The target was an M20/M25/M40 family metallo-hydrolase from the Terrabacteria group.

Target sequence: MTLDELYCDLHSHPELSFEETRTAAIAAEELRAAGFGVIEGIGTTRVVGVLRNGSGPTVLLRADMDALPVVEATGLAYASTTSGVMHACGHDVHVACLIGATRELAATRAEWSGTVVAVFQPAEEV

Starting binder sequence: GRIERLARDFVRRNVLRLFRGRPPVPDPNVVVVTEEDVPPPSPDDDVVEFVVDGTRYRLRRYRDPDDPSRRRTVLEVLDGGRVVYSVDLRYV

Co-folded model of the target and the binder:
Amino acid sequence: MTLDELYCDLHSHPELSFEETRTAAIAAEELRAAGFGVIEGIGTTRVVGVLRNGSGPTVLLRADMDALPVVEATGLAYASTTSGVMHACGHDVHVACLIGATRELAATRAEWSGTVVAVFQPAEEV
Amino acid sequence: GRIERLARDFVRRNVLRLFRGRPPVPDPNVVVVTEEDVPPPSPDDDVVEFVVDGTRYRLRRYRDPDDPSRRRTVLEVLDGGRVVYSVDLRYV
């Protein structure tokens, strides 16, 4: 599945804050496939992946997973199939891009040293 | 596709430079994590342990002593049950 296809899939299945179970499961699966050590279900839906690649700094990369209670009227082929819920803030793109970044970092381990922590965050402050 | 290119460019422009000791480019989704003093383990902490490539890690959420209404997260590296390294992940 390409990341553009993944984005369309996430966009068509948006999930409200603390209900992001589908998005979290996808993120966990993708992190494991890229070789990250994965912890899921922290708090509610938060997913954390760790990839250790020798000595060096630790870099944290974050993407929020939640969608908004907004009716989608865009007419897109991949428009939300969840009544009254839409990714209107672009978090679906951020999730797909973070998955892509983890793939790229895993594929280029010879170019860096340190630790990557990838966090897929539910609603930030509730 | 387009998102693969965005992700590759993001890694090359923003992330790899952090591992090479260069100044970060401001980005709300990227945090350079530094070591800080963290409270010792407490029974009230939320704790998850996992293993990656033979190294045991502990992700611990603890009540922030400076803001008790919030919890902070620390990633701890374990060797023989002893914390040998820790990184404060703040309010993640």
């Amino acid at each position: 599945m390409t990341l553009d296809e993944l984005y369309c899939d996430l966009h068509s299945h948006p999930e409200l804050s603390f209900e992001e179970t589908r998005t979290a499961a996808i993120a966990a699966e993708e992190l494991r496939a890229a070789g990250f050590g994965v912890i899921e279900g922290i708090g509610t839906t938060r997913v954390v992946g760790v990839l250790r690649n020798g000595s060096g700094p630790t870099v944290l990369l974050r993407a929020d997973m939640d969608a908004l209670p907004v009716v989608e009227a865009t007419g897109l082929a991949y428009a939300s199939t969840t009544s009254g819920v839409m990714h209107a803030c672009g978090h679906d793109v951020h999730v797909a891009c973070l998955i892509g970044a983890t793939r790229e970092l895993a594929a280029t381990r010879a170019e860096w040293s340190g630790t990557v922590v990838a966090v897929f965050q539910p609603a930030e402050e509730v | 596709g387009r998102i693969e290119r965005l992700a590759r460019d993001f890694v090359r422009r923003n992330v790899l430079r952090l591992f090479r000791g260069r100044p970060p480019v401001p980005d709300p989704n990227v945090v350079v994590v530094t070591e800080e003093d963290v409270p010792p383990p407490s029974p009230d902490d939320d704790v998850v342990e996992f293993v990656v490539d033979g190294t045991r890690y502990r992700l611990r959420r603890y009540r922030d002593p400076d803001d008790p209404s919030r919890r902070r997260t620390v990633l701890e590296v374990l060797d023989g049950g002893r914390v040998v390294y820790s990184v404060d992940l703040r309010y993640v």

Every structure and binding outcome here was computed, and none was measured in an experiment.

## Variant 1: R90→N

We began with R90→N in the binder's last strand, where the arginine had no steady contact with the target. Versus the parent sequence, meaning the best design so far, the variant was predicted to bind about equally well. The asparagine only grazed target E125, so there was probably little to gain or lose. The change was not kept.

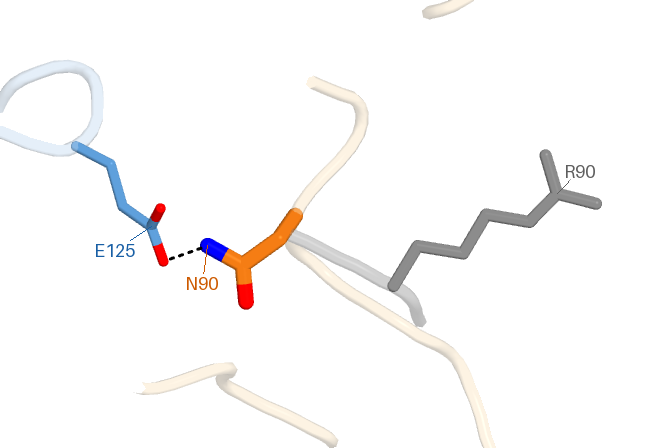
R90→N near target E125, with the old binder laid onto the new pose, the old side chain gray, the new one orange and target residues blue. Here and below, any dashes link polar atoms that lie close in one sampled model; some don't hold up in repeat predictions, and the text doesn't count them.

## Variant 2: F19→L, D46→E, V52→D

F19, on the binder's first helix, lay against target P57, V59, W112 and G114 through V116. In the binder's second strand, D46 had no steady partner and V52 touched target G37.

Predicted binding was on par with that of the parent sequence, which stayed. Leucine still reached target V59, W112 and V116, perhaps enough of that hydrophobic patch to suffice. E46 brushed target I42 and G43, and D52 remained against G37.

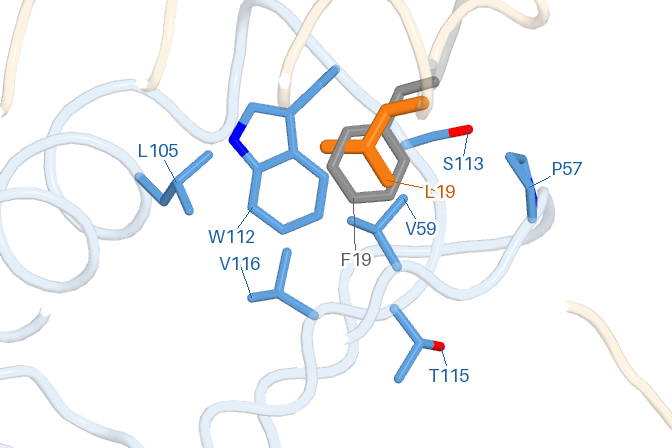
F19→L with target residues including V59, W112 and V116.

## Variant 3: V87→N

V87, in the binder's last strand, rested on target T58. Its replacement was predicted to enhance affinity, and this variant became the parent sequence.

The pose shifted. N87 formed backbone-to-backbone hydrogen bonds with target L60 and R62 and touched L61, while binder N29 gave up its bond to R62 and binder F50 gained target I42 and V48. Since any ordinary residue offers those backbone atoms, the benefit may have come from the new strand arrangement more than from the amide side chain.

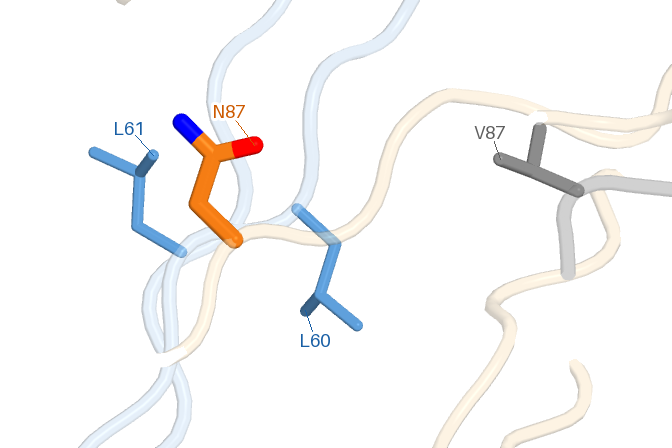
V87→N with target L60 and L61, the old binder laid onto the new pose.

## Variant 4: V11→L, L16→M, L18→G

These changes all fell on the binder's first helix, where V11 met target A101, E104 and L105, L16 met W112, and L18 met V59. The computed verdict was strongly destabilizing for binding, and they were dropped.

The pose moved, L11 lost target A101, M16 kept W112, and G18 scarcely reached P57 and V59. Glycine removes a hydrophobic side chain and tends to loosen helices, making it a plausible cause, though it was not tested alone.

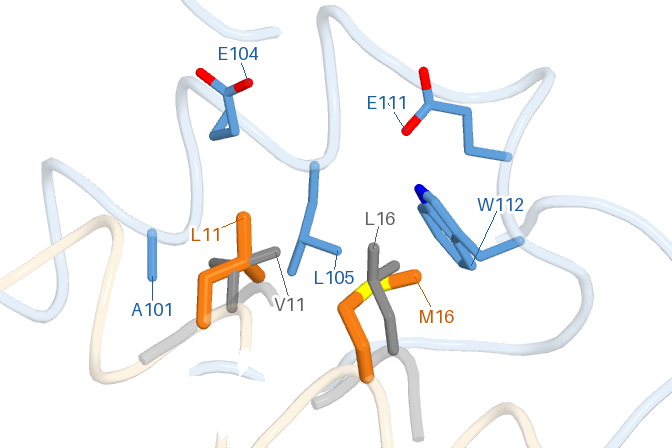
V11→L and L16→M with target A101, E104, L105, E111 and W112.

## Variant 5: F19→D, F50→L

Binder F19 covered the patch around target V59 and W112, and binder F50 lay across target I39, I42 and V48. With both replaced, the modelled interaction was badly undermined, so the parent sequence stood.

In a shifted pose, D19 retained only target W112 and added a hydrogen bond to the S113 backbone, while L50 kept just I39. Putting a carboxylate on a greasy surface was probably costly, but both patches lost coverage together.

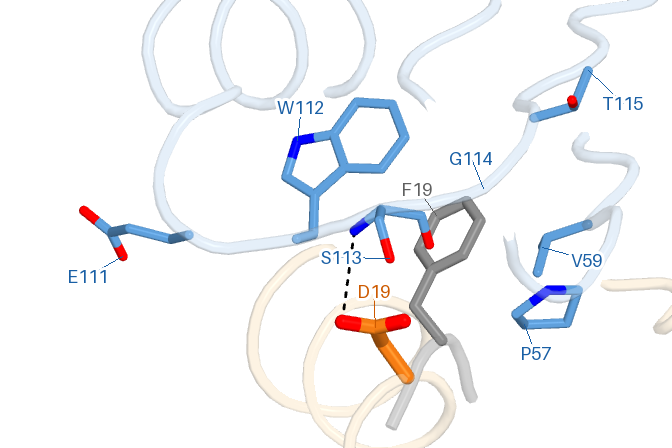
F19→D with target residues including V59, W112 and S113.

## Variant 6: G1→S, V52→D, Y91→L

Binder G1 and Y91 made only glancing contact with target D4 and H94, respectively. Binder V52 touched target I39 and V50 and had a backbone hydrogen bond to R52. The predicted effect on binding was favorable, and all three changes were carried forward.

D52 kept that bond and added a salt bridge with target R52, which it had not made in variant 2, before the pose shifted. L91 gained a backbone hydrogen bond to target H94 and contact with C97, and S1 settled against D4. Charge pairing and a closer fit at the binder's end could each have helped.

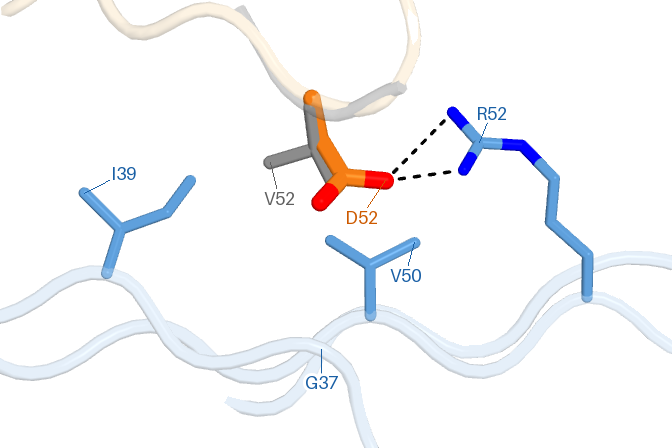
V52→D with target G37, I39, V50 and R52.

## Variant 7: I3→V, F19→P

At the start of the binder's first helix, I3 touched target L3, Y7 and A96 and made a backbone hydrogen bond to D4. Farther along, F19 occupied its usual patch. Versus the parent sequence, this pair was predicted to bind far worse and was discarded.

V3 kept only target L3, and P19 only W112. Both sites lost hydrophobic contact, and proline, which lacks a backbone NH, may also have strained the helix.

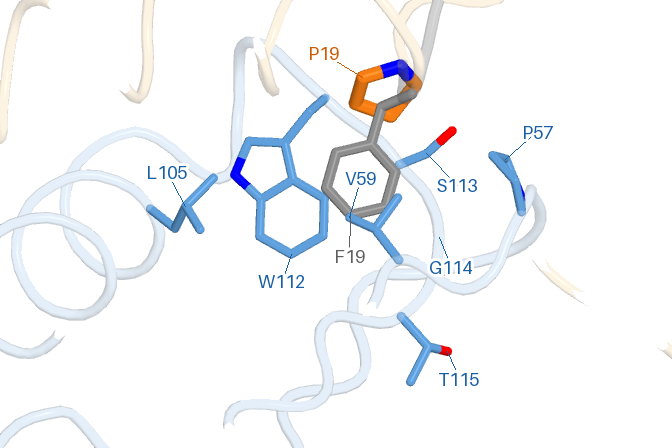
F19→P with target residues including P57, V59 and W112.

## Variant 8: L59→V

L59, in the binder's third strand, sat against target L60 and V119. Predicted binding was weaker than that of the parent sequence, so leucine stayed. Valine lost both partners and merely skimmed target R46. With this change isolated, the likely explanation was that the shorter side chain could not reach the target's sheet.

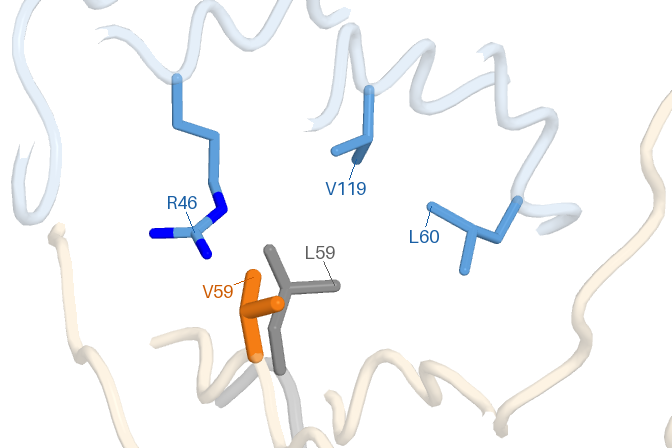
L59→V with target R46, L60 and V119.

## Variant 9: D52→V, R82→G, N87→V

Binder D52 held the salt bridge to target R52, and binder R82 had no steady contact. In the current parent sequence's model, N87 only lightly touched target V59 through R62. The changes were predicted to roughly preserve affinity and were not adopted.

V52 lost the bridge but gained target I39 and kept the backbone bond to R52, while G82 stayed clear of the interface. V87 paired with the backbone of target L60, suggesting that the strand arrangement did not require asparagine by this stage.

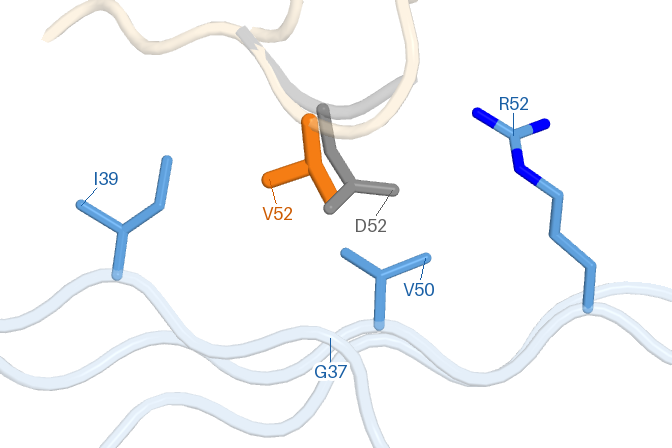
D52→V with target G37, I39, V50 and R52.

## Variant 10: F19→P, R20→K, F50→V

Binder F19 and F50 covered their hydrophobic patches, and binder R20 engaged target E111 through a salt bridge and a hydrogen bond to its backbone. The prediction was sharply destabilizing for binding, and the variant was set aside.

The binder took a different pose altogether. P19 landed by target D4 and Y7, K20 had no steady partner, and V50 kept only I39. Removing both aromatic rings may have left too little to hold the earlier placement.

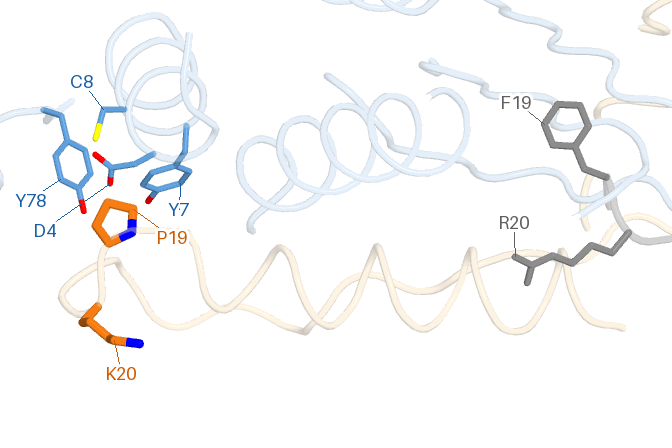
F19→P and R20→K with target D4, Y7, C8 and Y78, the old binder laid onto the new pose.

## Variant 11: V38→A, D52→V

V38 sat in a binder loop without steady target contact, while binder D52 touched target V50 and bonded to R52. These changes undermined the modelled interaction and were not kept.

A38 also lacked a steady partner. V52 touched target I39 and V50 but lost both the salt bridge and the backbone bond to R52, and binder L91 lost its bond to target H94. Since D52→V was tolerated in variant 9, the missing bridge alone seemed an incomplete explanation.

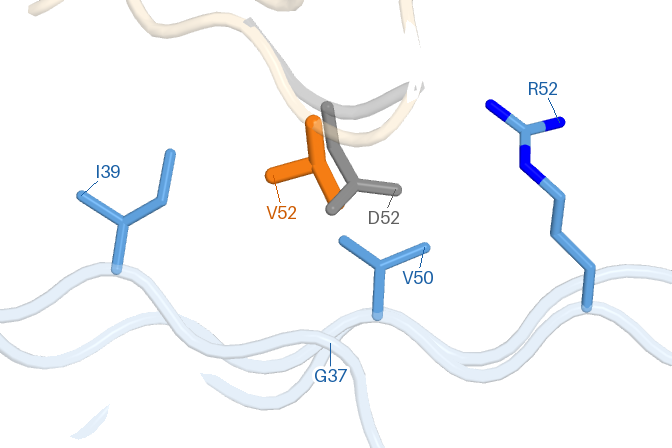
D52→V with target G37, I39, V50 and R52.

## Variant 12: F19→M, L59→F

Here the binder changed at F19, beside target W112, and at L59, against target L60 and V119. The predicted effect on binding was unfavorable, leaving the parent sequence in place.

Methionine kept the old patch apart from target P57. F59 held on to target V119 but traded L60 for R46 and V48. The ring may have fitted less well than leucine, although the contacts did not clearly explain the decline.

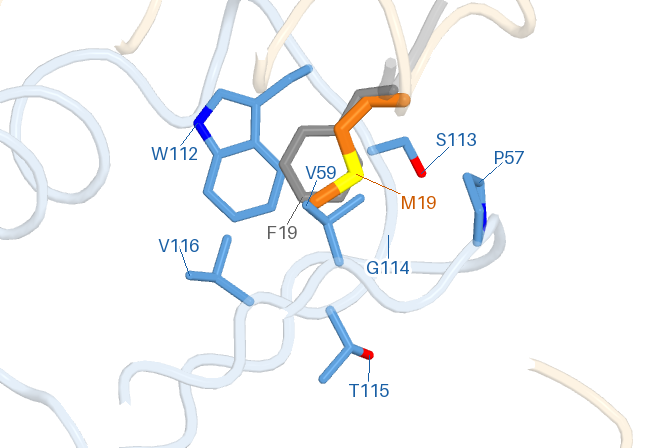
F19→M with target residues including V59, W112 and V116.

## Variant 13: F19→Q, L59→Y

The same binder residues, F19 on the W112 patch and L59 on target L60 and V119, now gave way to more polar ones. Versus the parent sequence, the variant was predicted to bind worse and was dropped.

Q19 kept target V59 and W112 and hydrogen-bonded to the T115 backbone. Y59 retained its partners, added target R46 and R62, and bonded to Q121. Those hydrogen bonds perhaps failed to repay the cost of taking polar groups out of water.

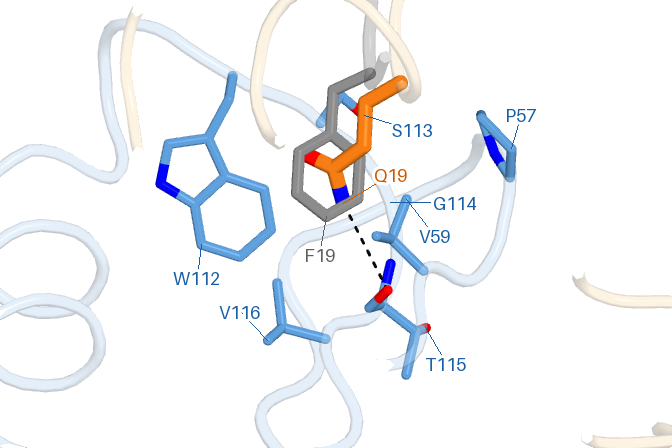
F19→Q with target residues including V59, W112 and T115.

## Variant 14: S1→K, R2→K, Y57→R

Binder S1 touched target D4, and binder R2 grazed it. Y57, in the binder's third strand, hydrogen-bonded to target R52. Predicted binding was much weaker than that of the parent sequence, which was retained.

K1 made a backbone hydrogen bond to target D4, and K2 still only brushed it. R57 brought a positive charge close to target R52, which lost its salt bridge with binder D53 and its backbone bond with binder D52. Repulsion there seemed the likeliest cause, though the lysines could have contributed.

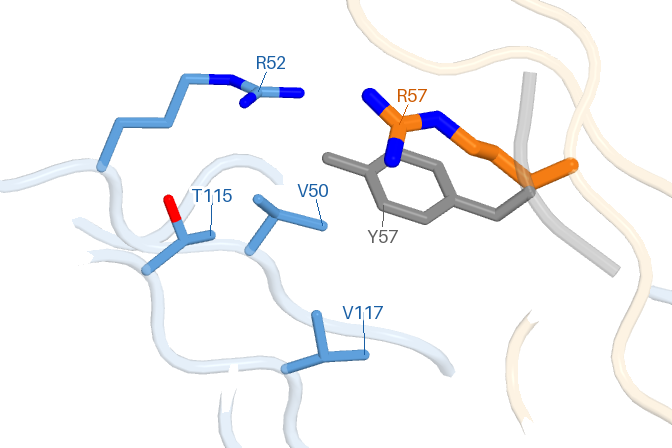
Y57→R with target V50, R52, T115 and V117.

## Variant 15: L6→R, F10→L

On the binder's first helix, L6 just reached target C97, and F10 lay against target L61 and A101. The pair was predicted to enhance affinity and became the new parent sequence.

R6 skimmed target V93, H94 and C97, and L10 kept only L61, so the local contacts did not explain the gain. Elsewhere, binder L89 paired with the backbone of target L60, binder D88 touched L60, and binder S86 touched T58. A smaller residue at position 10 may have let that strand settle, but neither change was tested alone.

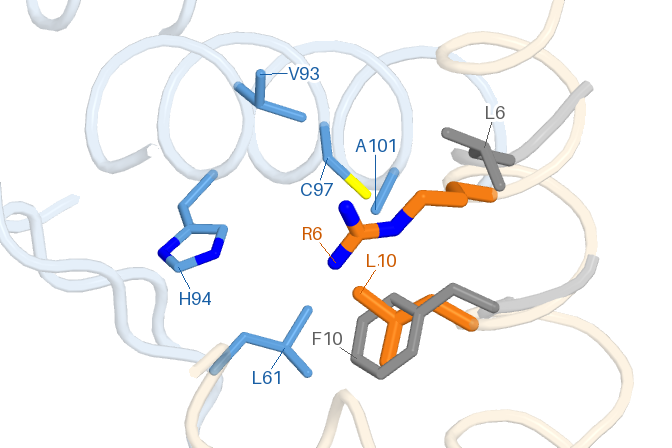
F10→L and L6→R with target L61, V93, H94, C97 and A101.

## Variant 16: F19→L, D66→N, R90→N

Binder F19 still covered the W112 patch, and D66, in a binder loop, had no steady contact. Binder R90 now lay against the like-charged target R62. The computed verdict was about neutral for binding, so the parent sequence remained.

L19 kept target P57, V59 and W112, N66 stayed off the interface, and N90 hydrogen-bonded to R62. Relief of repulsion may have offset the smaller hydrophobic footprint, or both effects may have been minor.

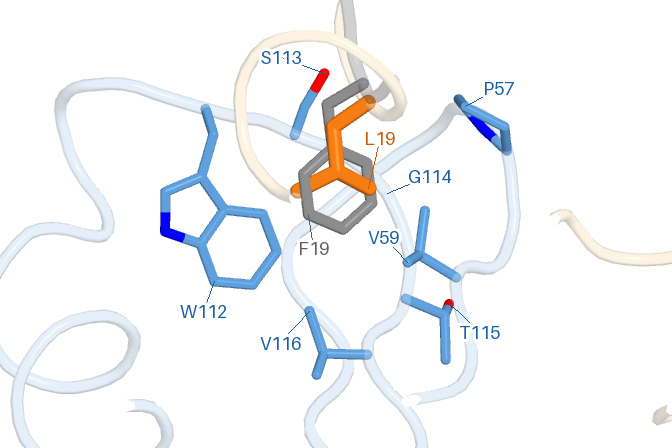
F19→L with target residues including P57, V59 and W112.

## Variant 17: F19→L, D46→E, R90→N

Binder F19, on its patch, and R90, beside target R62, changed again, this time with D46, which had no steady partner. The modelled interaction was essentially undisturbed, and the changes were not adopted.

L19 again kept target P57, V59 and W112, while N90 only brushed H94. E46 formed a salt bridge with target R46 but also approached E124, so attraction and repulsion may have cancelled.

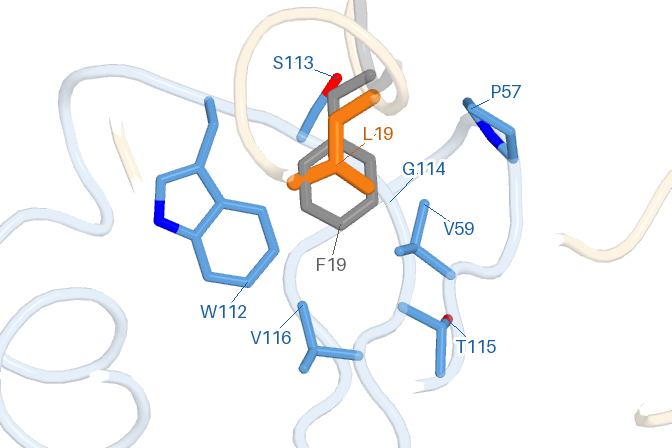
F19→L with target residues including P57, V59 and W112.

## What the predictions favored

The best design overall was variant 15, carrying G1→S, L6→R, F10→L, V52→D, V87→N and Y91→L. It was predicted to bind far better than the starting design, with a confidently modelled interface.

Final binder sequence: SRIERRARDLVRRNVLRLFRGRPPVPDPNVVVVTEEDVPPPSPDDDVVEFVDDGTRYRLRRYRDPDDPSRRRTVLEVLDGGRVVYSNDLRLV

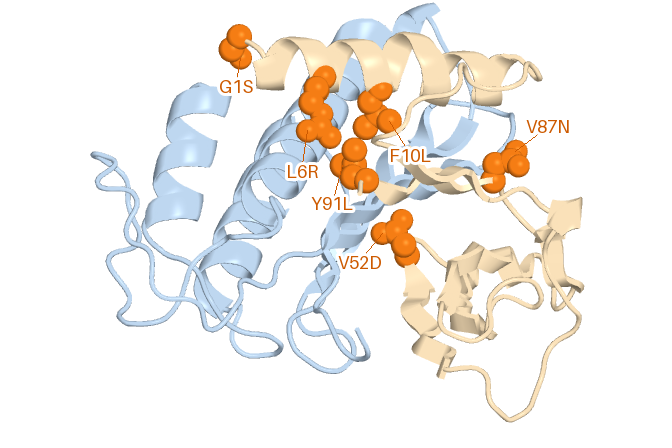
The final complex, with the target pale blue, the binder pale orange and side chains that differ from the start as orange spheres.

The predictions favored a binder that laid a hydrophobic helix face on the target and paired a strand with it. Binder I3, V11, V15, L16, L18 and F19 supplied much of that face. Position 19, against target V59 and W112, suited phenylalanine and tolerated leucine, whereas every variant with a polar residue or proline there fared worse, always alongside other changes. Binder positions 87, 89 and 91 paired with the backbone of target L60 and R62, and position 87 accepted asparagine or valine.

On the binder's sheet, the models favored phenylalanine at 50 over target I39, I42 and V48, and leucine at 59 against target L60 and V119. Target R52 was well matched by binder D52, D53 and Y57, though the salt bridge from D52 was not always needed.

The predictions argued against shortening L59 and, less directly, against shrinking I3 or F50, an aromatic ring at 59, glycine or proline late in the first helix, and positive charge beside target R52.